Side-chain changes in a nanobody modelled against a Sphingomonas LptA/OstA family protein

The starting design is a 115-residue nanobody (VHH) that lies across the strands of its target, an LptA/OstA family protein from Sphingomonas. All complexes described here are computer models, and every outcome is a prediction rather than a measurement.

Target sequence: MKIALAAVLLALGTSVGTGAGAQTSSGLAGLDTSGPIDVASDSGTLASRDGRAVLNGNVRVVQGNLKLTSDRATITYLTVNGNPQIQRLDASGGVTVTAPTETARSQFAIYDLNKRIITMLGGVVLTRAGGNQVRSQRLVYDLTSGRANVDGGAQGGRVSGRFTVPDRK

Starting nanobody: EVQLVESGGGLVQTGDSLRLSCAASGSIFDVNLMAWFRQAPGKQRELVARVGDFGDIYYADFAKVRFTISRDTAKQTVYLQMSSLRPEDTAVYYCAVLKGDELYWGQGTQVTVSS

Predicted complex (target, then binder):
Amino acid sequence: MKIALAAVLLALGTSVGTGAGAQTSSGLAGLDTSGPIDVASDSGTLASRDGRAVLNGNVRVVQGNLKLTSDRATITYLTVNGNPQIQRLDASGGVTVTAPTETARSQFAIYDLNKRIITMLGGVVLTRAGGNQVRSQRLVYDLTSGRANVDGGAQGGRVSGRFTVPDRK
Amino acid sequence: EVQLVESGGGLVQTGDSLRLSCAASGSIFDVNLMAWFRQAPGKQRELVARVGDFGDIYYADFAKVRFTISRDTAKQTVYLQMSSLRPEDTAVYYCAVLKGDELYWGQGTQVTVSS
């Protein structure tokens, strides 16, 4: 059974743009996540008493031009006046988050819809257009500010990067 | 703030069984899942099995016939029962805990399967 969840449309005043932060951060260029969230998978289980939906196999999550794929995901929601309100999506297994100018891969990702934050965890590789790469154990996308921050996570891992030098003739 | 201690690894022969244990301590009341990963020399760390806070279980394809994950909530411990071990199962096995937006790893326990 495929579970397709119609996202609650939130009209949030967000400034999404290319942020230039500290050396451990990168910006989200052209990302628009103001629209509904579309979700698909090979199968799923609905645990309505617990406010959870579990998606298995070829999970795809699309919101505007943001795309997330993984092997599995769990959606946590609350029912407010009979309407489901998605609170959180936990993705695991081969996680890829794709934005217009960058792709990030990890073992886990958490989309907190209330905070508008996507956290990627475990062997994170962020690849930007032009081939620049950042490796870390944690990447935090703040969808409100448009900033991405990288760090070593709870256990103090290192952050490293590879940057393309402009071609000279 | 979460500490993970793996045990149960060692040197065994093809066909043997091992039971790995991972005891979690510290602030684990909001743990979303517990998992086992493994990393063979020269390879990337790969998921073996995981168990969520509903008791929902997932196995990687190579593990789903021969390995069993279980959780003792009272002891805050996750186990991996490995049977019919093969030389390709040789790896460092890591316990992992997802708590909130943080991923915690143990130091790993070596499993070596000789022919």
């Amino acid at each position: 059974m495929k579970i397709a969840l119609a996202a609650v449309l939130l009209a949030l005043g967000t400034s999404v743009g290319t942020g230039a932060g500290a050396q451990t951060s990168s910006g989200l260029a052209g990302l628009d996540t103001s629209g509904p969230i579309d979700v698909a998978s090979d199968s799923g289980t609905l645990a309505s008493r617990d406010g959870r939906a579990v998606l298995n196999g070829n999970v795809r999550v699309v919101q505007g031009n943001l795309k997330l794929t993984s092997d599995r995901a769990t959606i946590t929601y609350l029912t407010v006046n009979g309407n489901p309100q998605i609170q959180r999506l936990d993705a695991s297994g081969g996680v890829t988050v794709t934005a217009p100018t960058e792709t990030a891969r990890s073992q886990f990702a958490i989309y907190d819809l209330n905070k508008r934050i996507i956290t990627m965890l475990g062997g994170v590789v962020l690849t930007r257009a032009g081939g620049n790469q950042v490796r870390s154990q944690r990447l935090v996308y703040d969808l409100t500010s448009g900033r991405a921050n990288v760090d070593g996570g709870a256990q103090g891992g290192r952050v490293s990067g590879r940057f393309t030098v402009p071609d000279r003739k | 703030e979460v500490q993970l201690v793996e045990s149960g690894g060692g040197l065994v022969q093809t066909g043997d069984s091992l039971r790995l244990s991972c005891a979690a301590s510290g602030s684990i009341f909001d743990v979303n899942l517990m998992a086992w990963f493994r990393q063979a020399p020269g390879k990337q760390r790969e998921l073996v099995a995981r168990v969520g806070d509903f008791g929902d279980i997932y196995y990687a394809d190579f593990a789903k016939v021969r390995f069993t994950i279980s959780r003792d909530t009272a002891k805050q411990t996750v186990y991996l029962q490995m049977s019919s071990l093969r030389p390709e199962d040789t790896a460092v096995y890591y316990c992992a805990v997802l708590k909130g937006d943080e991923l915690y790893w143990g130091q790993g326990t070596q499993v070596t399967v000789s022919s």

Numbering is sequential along each chain and follows no antibody scheme. Nanobody residues L33, F37 and L103 gather around target F108, and L98 rests on target I110. In CDR2, D53 and D56 form salt bridges with target R52 and R72, respectively. The end of CDR3 and the adjoining W105 reach the target loop bearing A154 and Q155. Below, residues belong to the nanobody unless identified as the target's.

Round 1. The changes D101->S, L103->F and Y104->F are made together in CDR3. D101 contacts target T119, L103 target F108 and L121, and Y104 target A154 and Q155. The variant underperforms the starting design in silico and is dropped. No reliable binding arrangement emerges, and the loss cannot be assigned to any single change.

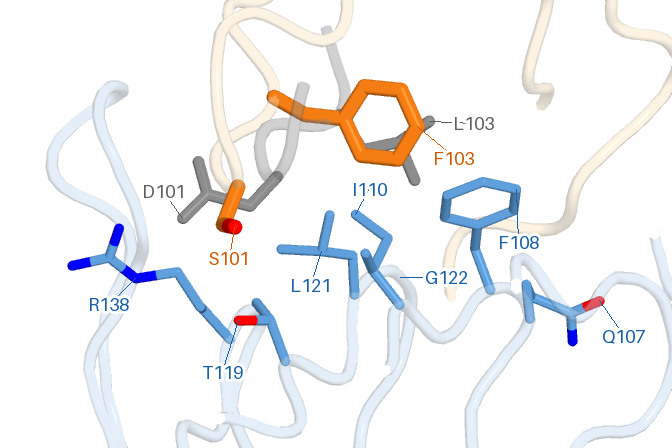
L103->F and D101->S near target F108, T119 and L121, with old side chains gray, new ones orange and target residues blue. These views use one predicted model apiece and draw its polar contacts as dashes; the text follows the consensus of the predictions, so the two can differ.

Round 2. E102->Q neutralizes a CDR3 residue that forms a salt bridge with target R138 and a hydrogen bond to the backbone of target A154. In silico, this outperforms the starting design and becomes the running best. Q102 keeps the hydrogen bond and lies against target R138, while D101 leaves target T119 and takes over the salt bridge. One acidic residue may be enough for this arginine.

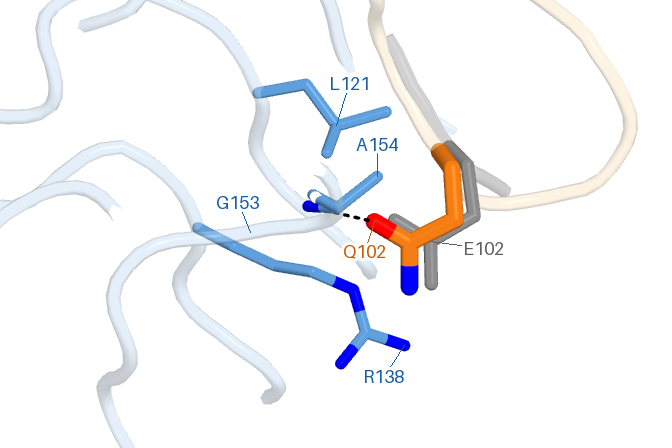
E102->Q beside target R138 and A154.

Round 3. F54->Y adds a hydroxyl to the CDR2 ring resting on target R52 and V54. The variant performs on a par with the running best and is not kept. Y54 only grazes target D50 and R52, so the hydroxyl appears to find no useful partner.

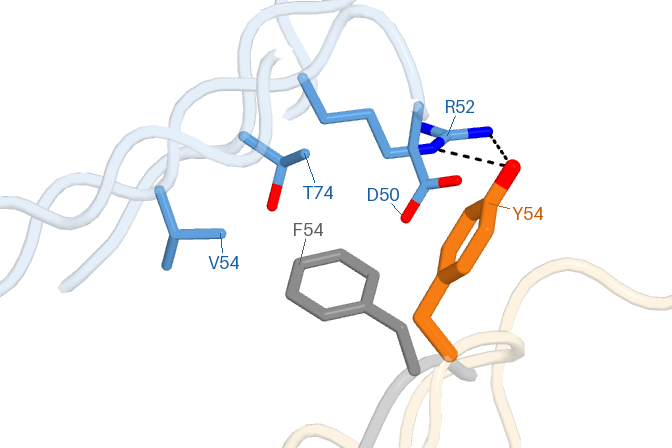
F54->Y with target D50, R52 and V54.

Round 4. Y58->F removes the hydroxyl from a CDR2 ring lying against target R72. The computed result is essentially unchanged, and Y58 stays. F58 makes the same contact, and D101 regains target T119. At this stage the ring seems to matter more than its hydroxyl.

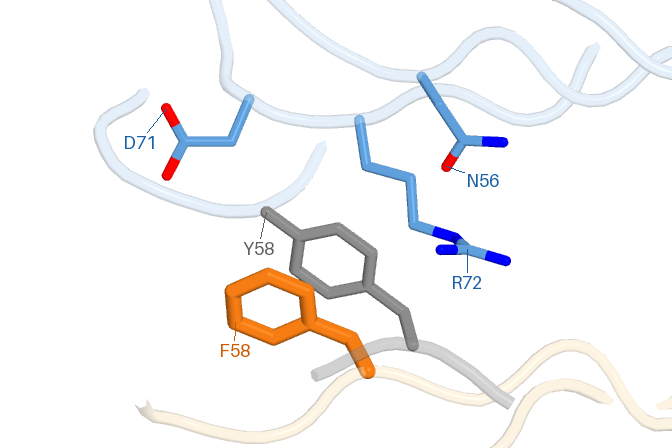
Y58->F near target D71 and R72.

Round 5. L103->W puts the largest side chain where CDR3 meets target F108 and L121. It underperforms the running best in silico by a wide margin, and the model gives no dependable placement. The space that accommodates leucine is probably too tight for an indole.

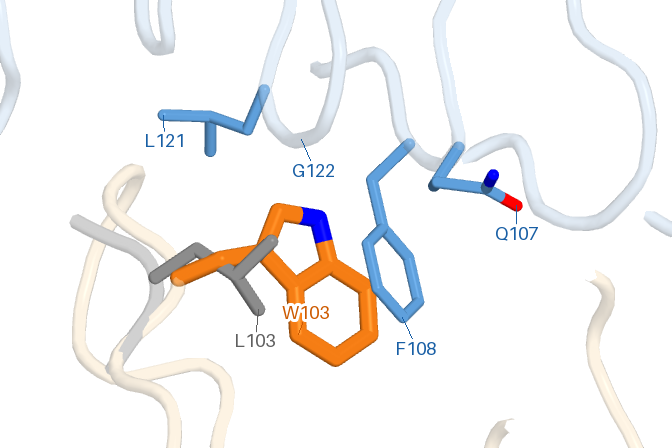
L103->W, laid onto the earlier design's pose, with target F108 and L121.

Round 6. L103->Y tries a smaller aromatic in place of the same leucine, against target F108 and L121. This also underperforms heavily in silico, again without a credible docked arrangement. Together with rounds 1 and 5, the result suggests that this hydrophobic site suits a branched aliphatic chain better than a rigid ring. L103 is retained.

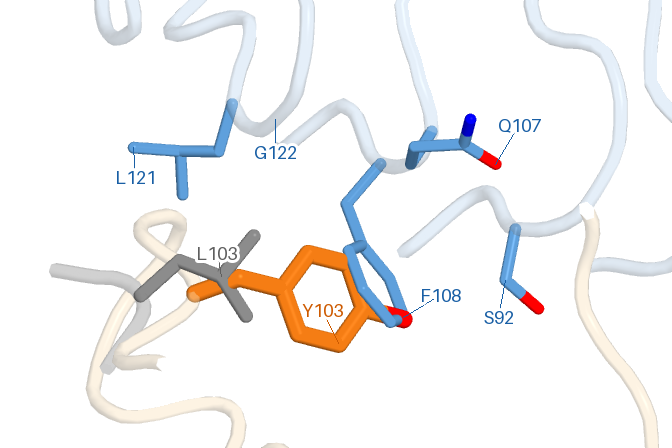
L103->Y, laid onto the earlier design's pose, with target Q107, F108 and L121.

Round 7. N32->H in CDR1 accompanies D101->Y in CDR3. N32 only brushes target R88, while D101 holds target R138 through a salt bridge and a backbone hydrogen bond. The pair outperforms the running best in silico, and both changes are carried forward. H32 lies against target R88 and hydrogen-bonds to it. Y101 gives up target R138 to cover target I110 and D112, with a hydrogen bond to the latter. Either new contact could account for the gain.

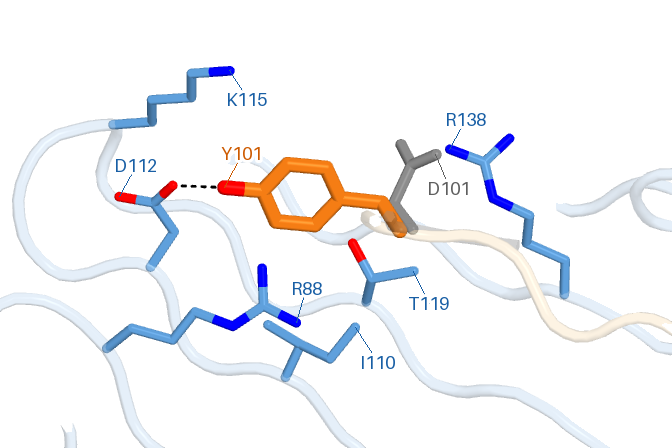
D101->Y among target I110, D112, T119 and R138.

Round 8. Y101->W enlarges the ring that sits on target I110 and hydrogen-bonds to target D112. In silico the variant severely underperforms, and Y101 stays. The complex cannot be modelled with confidence, plausibly because the site has room for a single ring but not a fused pair.

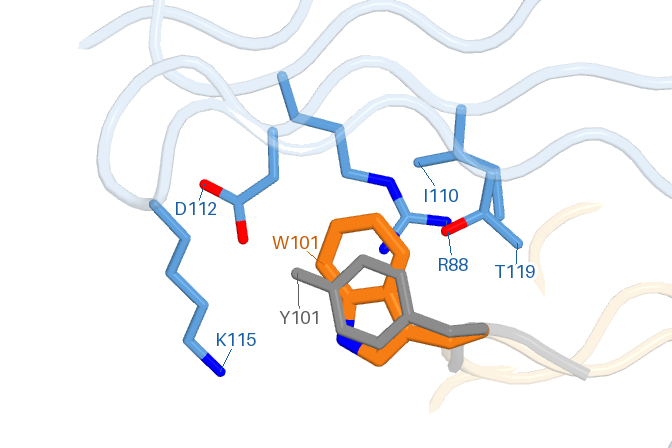
Y101->W near target I110, D112 and T119.

Round 9. Y101->F removes the hydroxyl that bonds to target D112, leaving the ring that contacts target I110. The variant roughly matches the running best, which keeps its tyrosine. F101 lies against target I110, D112 and T119. The fit of the ring therefore seems more important than the hydrogen bond.

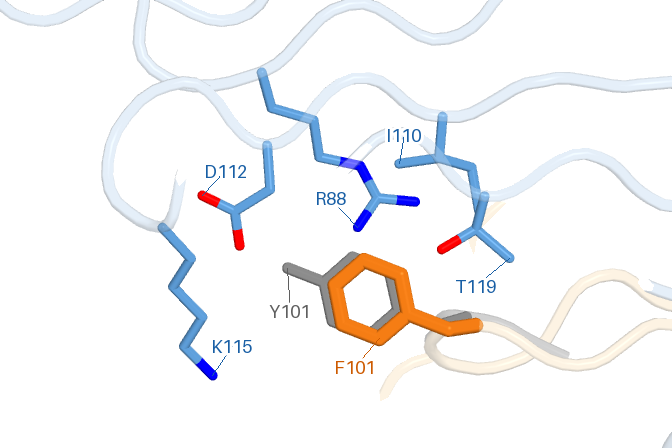
Y101->F with target I110, D112 and T119.

Round 10. G100->N adds a side chain to a CDR3 glycine in marginal contact with target R88 and I110. The change underperforms in silico and is discarded. N100 finds no stable partner, Y101 no longer rests against target D112, and F54 loses target V54. Glycine may permit a loop conformation that seats the neighboring tyrosine.

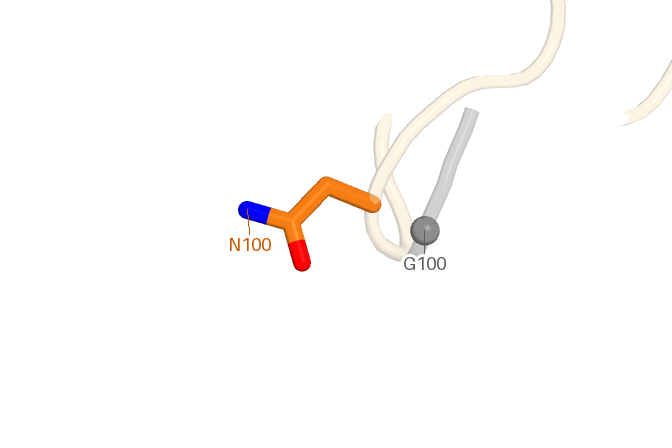
G100->N, with no target residue close enough to be drawn.

Round 11. L33->V shortens a CDR1 side chain touching target F108. The prediction is about level with the running best, and L33 remains. V33 still reaches target F108, although framework R45 loses a backbone hydrogen bond to target Q107. Either aliphatic residue appears adequate here.

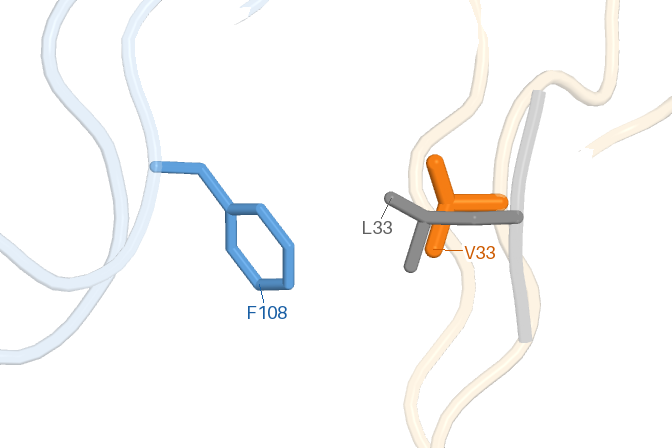
L33->V beside target F108.

Round 12. R50->K and D53->G alter CDR2 together. R50 hydrogen-bonds to target S92 close to the like charge of target R72, and D53 pairs with target R52. The combination greatly underperforms the running best in silico and is dropped. K50 keeps both the hydrogen bond and the unfavorable charge, G53 makes no lasting contact, and R45 loses its bond to target Q107. The missing salt bridge is a plausible cause, but neither change is tested alone.

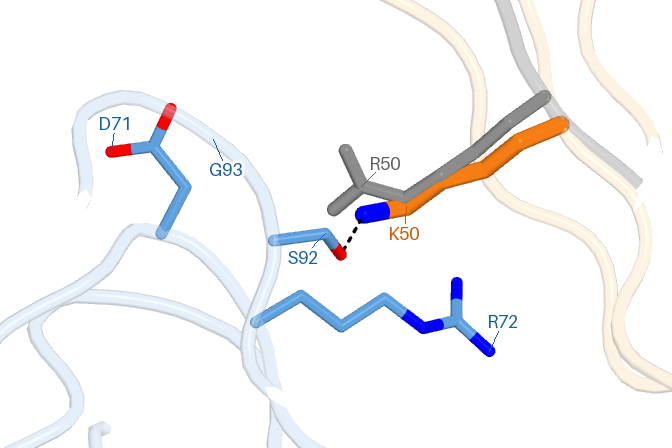
R50->K near target R72 and S92.

Round 13. F54->D replaces the ring on target R52 and V54 with a short acid. In silico it underperforms, so F54 stays. D54 does form a salt bridge with target R52, but an exposed charge pair apparently cannot replace the broader surface of a ring.

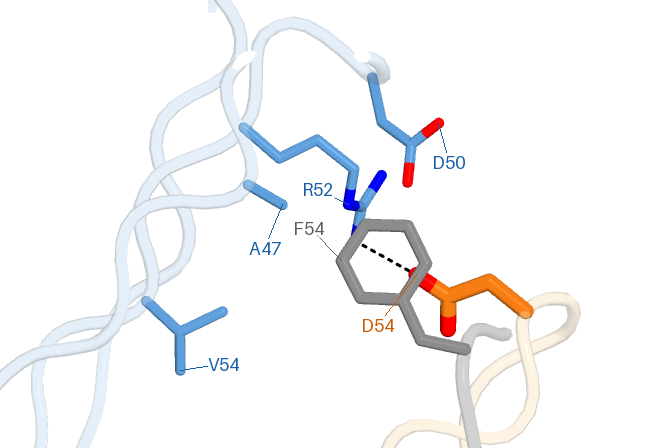
F54->D with target D50, R52 and V54.

Round 14. H32->Y is combined with F54->D. H32 hydrogen-bonds to target R88, and F54 covers target R52 and V54. This pair also underperforms in silico and is not kept. D54 again pairs with target R52, while Y32 loses the hydrogen bond and only skims target R88 and D90. Since F54->D alone is unfavorable, the result shows only that tyrosine does not rescue it.

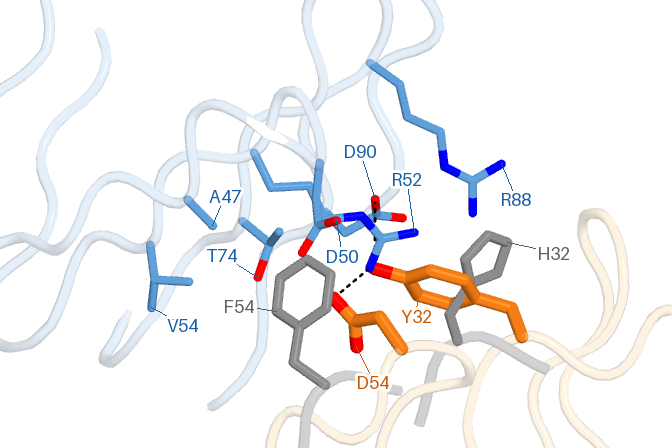
F54->D and H32->Y with target R52, V54, R88 and D90.

Round 15. H32->Q, G52->L and F54->S span CDR1 and CDR2. H32 engages target R88, G52 has no consistent contact, and F54 rests on target R52 and V54. The variant outperforms the running best in silico, and all three changes are adopted. The nanobody shifts, with Q32 against target R88 and I110, L52 against target D90, and S54 against target R52. L47 gains target Q107 as F37 and R45 lose it, and D53 loses its salt bridge. The gain may reflect this reseating rather than any single contact.

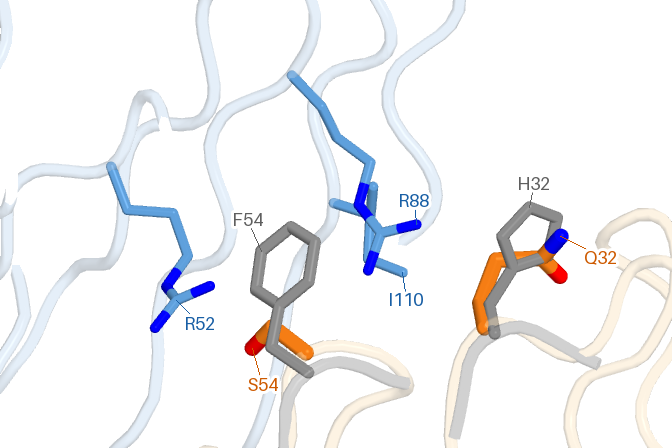
F54->S and H32->Q near target R52, R88 and I110, with the old binder laid onto the new pose.

Round 16. S54->F restores the ring where serine touches target R52. The change outperforms in silico, giving a new running best. F54 spreads across target R52, T74 and D90, and L98 gains target T119. The larger contact surface probably outweighs the loss of Y58's contacts with target D71 and R72 and of W105's hydrogen bond to target Q155. The previous round thus seems to have gained despite its serine.

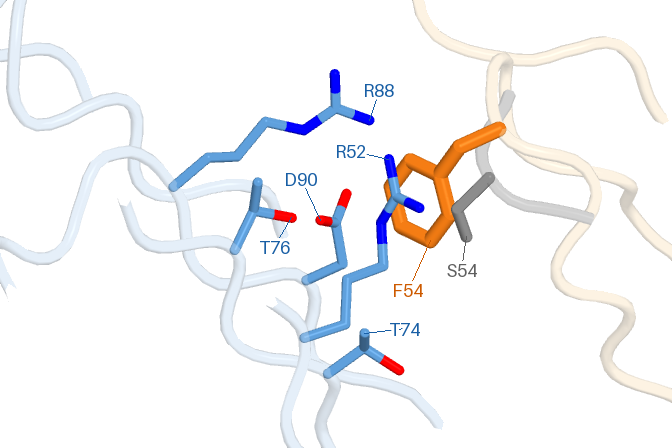
S54->F with target R52, T74 and D90.

Round 17. Q32->H restores histidine where glutamine lies against target R88 and I110. The variant outperforms the running best in silico and is kept. The nanobody shifts again, and H32 recovers its hydrogen bond to target R88, a likely contributor. F37 regains target Q107, D53 its salt bridge with target R52, and F54 its contact with target V54, while L52 leaves target D90.

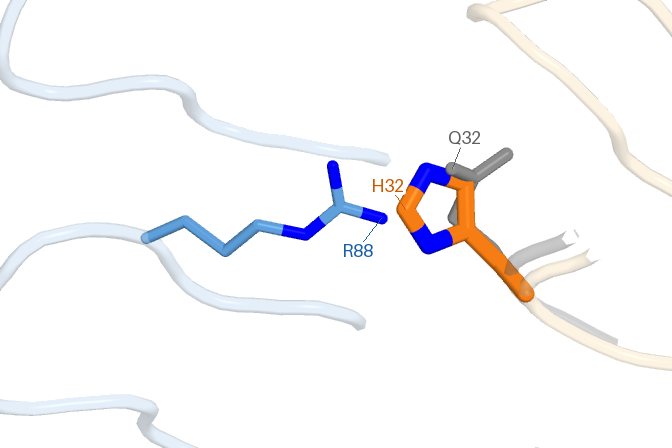
Q32->H beside target R88, with the old binder laid onto the new pose.

The design from round 17 is the overall best. It far outperforms the starting design in silico and has a confidently modelled interface. It carries N32->H, G52->L, D101->Y and E102->Q. Only G52->L separates it from the round 7 design, which points to a benefit from L52, although direct contacts with the target do not explain it.

Final nanobody: EVQLVESGGGLVQTGDSLRLSCAASGSIFDVHLMAWFRQAPGKQRELVARVLDFGDIYYADFAKVRFTISRDTAKQTVYLQMSSLRPEDTAVYYCAVLKGYQLYWGQGTQVTVSS

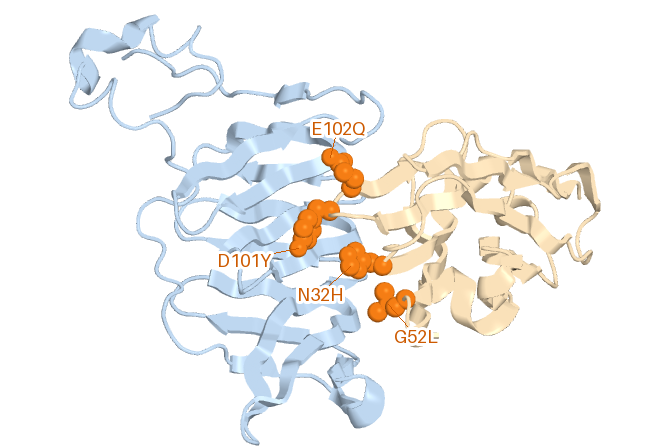
The final complex, with the target pale blue, the nanobody pale orange and side chains that differ from the start as orange spheres.

For this target, the predictions favor a close-fitting hydrophobic center, with L33, F37, L47 and L103 around target F108 and L98 on target I110. Position 103 is best left as leucine, whereas position 33 also accepts valine. Position 101 suits tyrosine or phenylalanine over target I110, with glycine before it and neutral glutamine after it, bonded to the backbone of target A154. The target's arginines are well served by rings, namely H32 at R88, F54 at R52 and Y58 at R72, while D53 and D56 supply salt bridges. Leucine is preferred to glycine at position 52.

The predictions disfavor aromatics at position 103, tryptophan at 101, asparagine at 100, aspartate or serine at 54, and R50->K combined with D53->G. Across these models, side-chain shape and fit appear to matter more than an additional charge pair.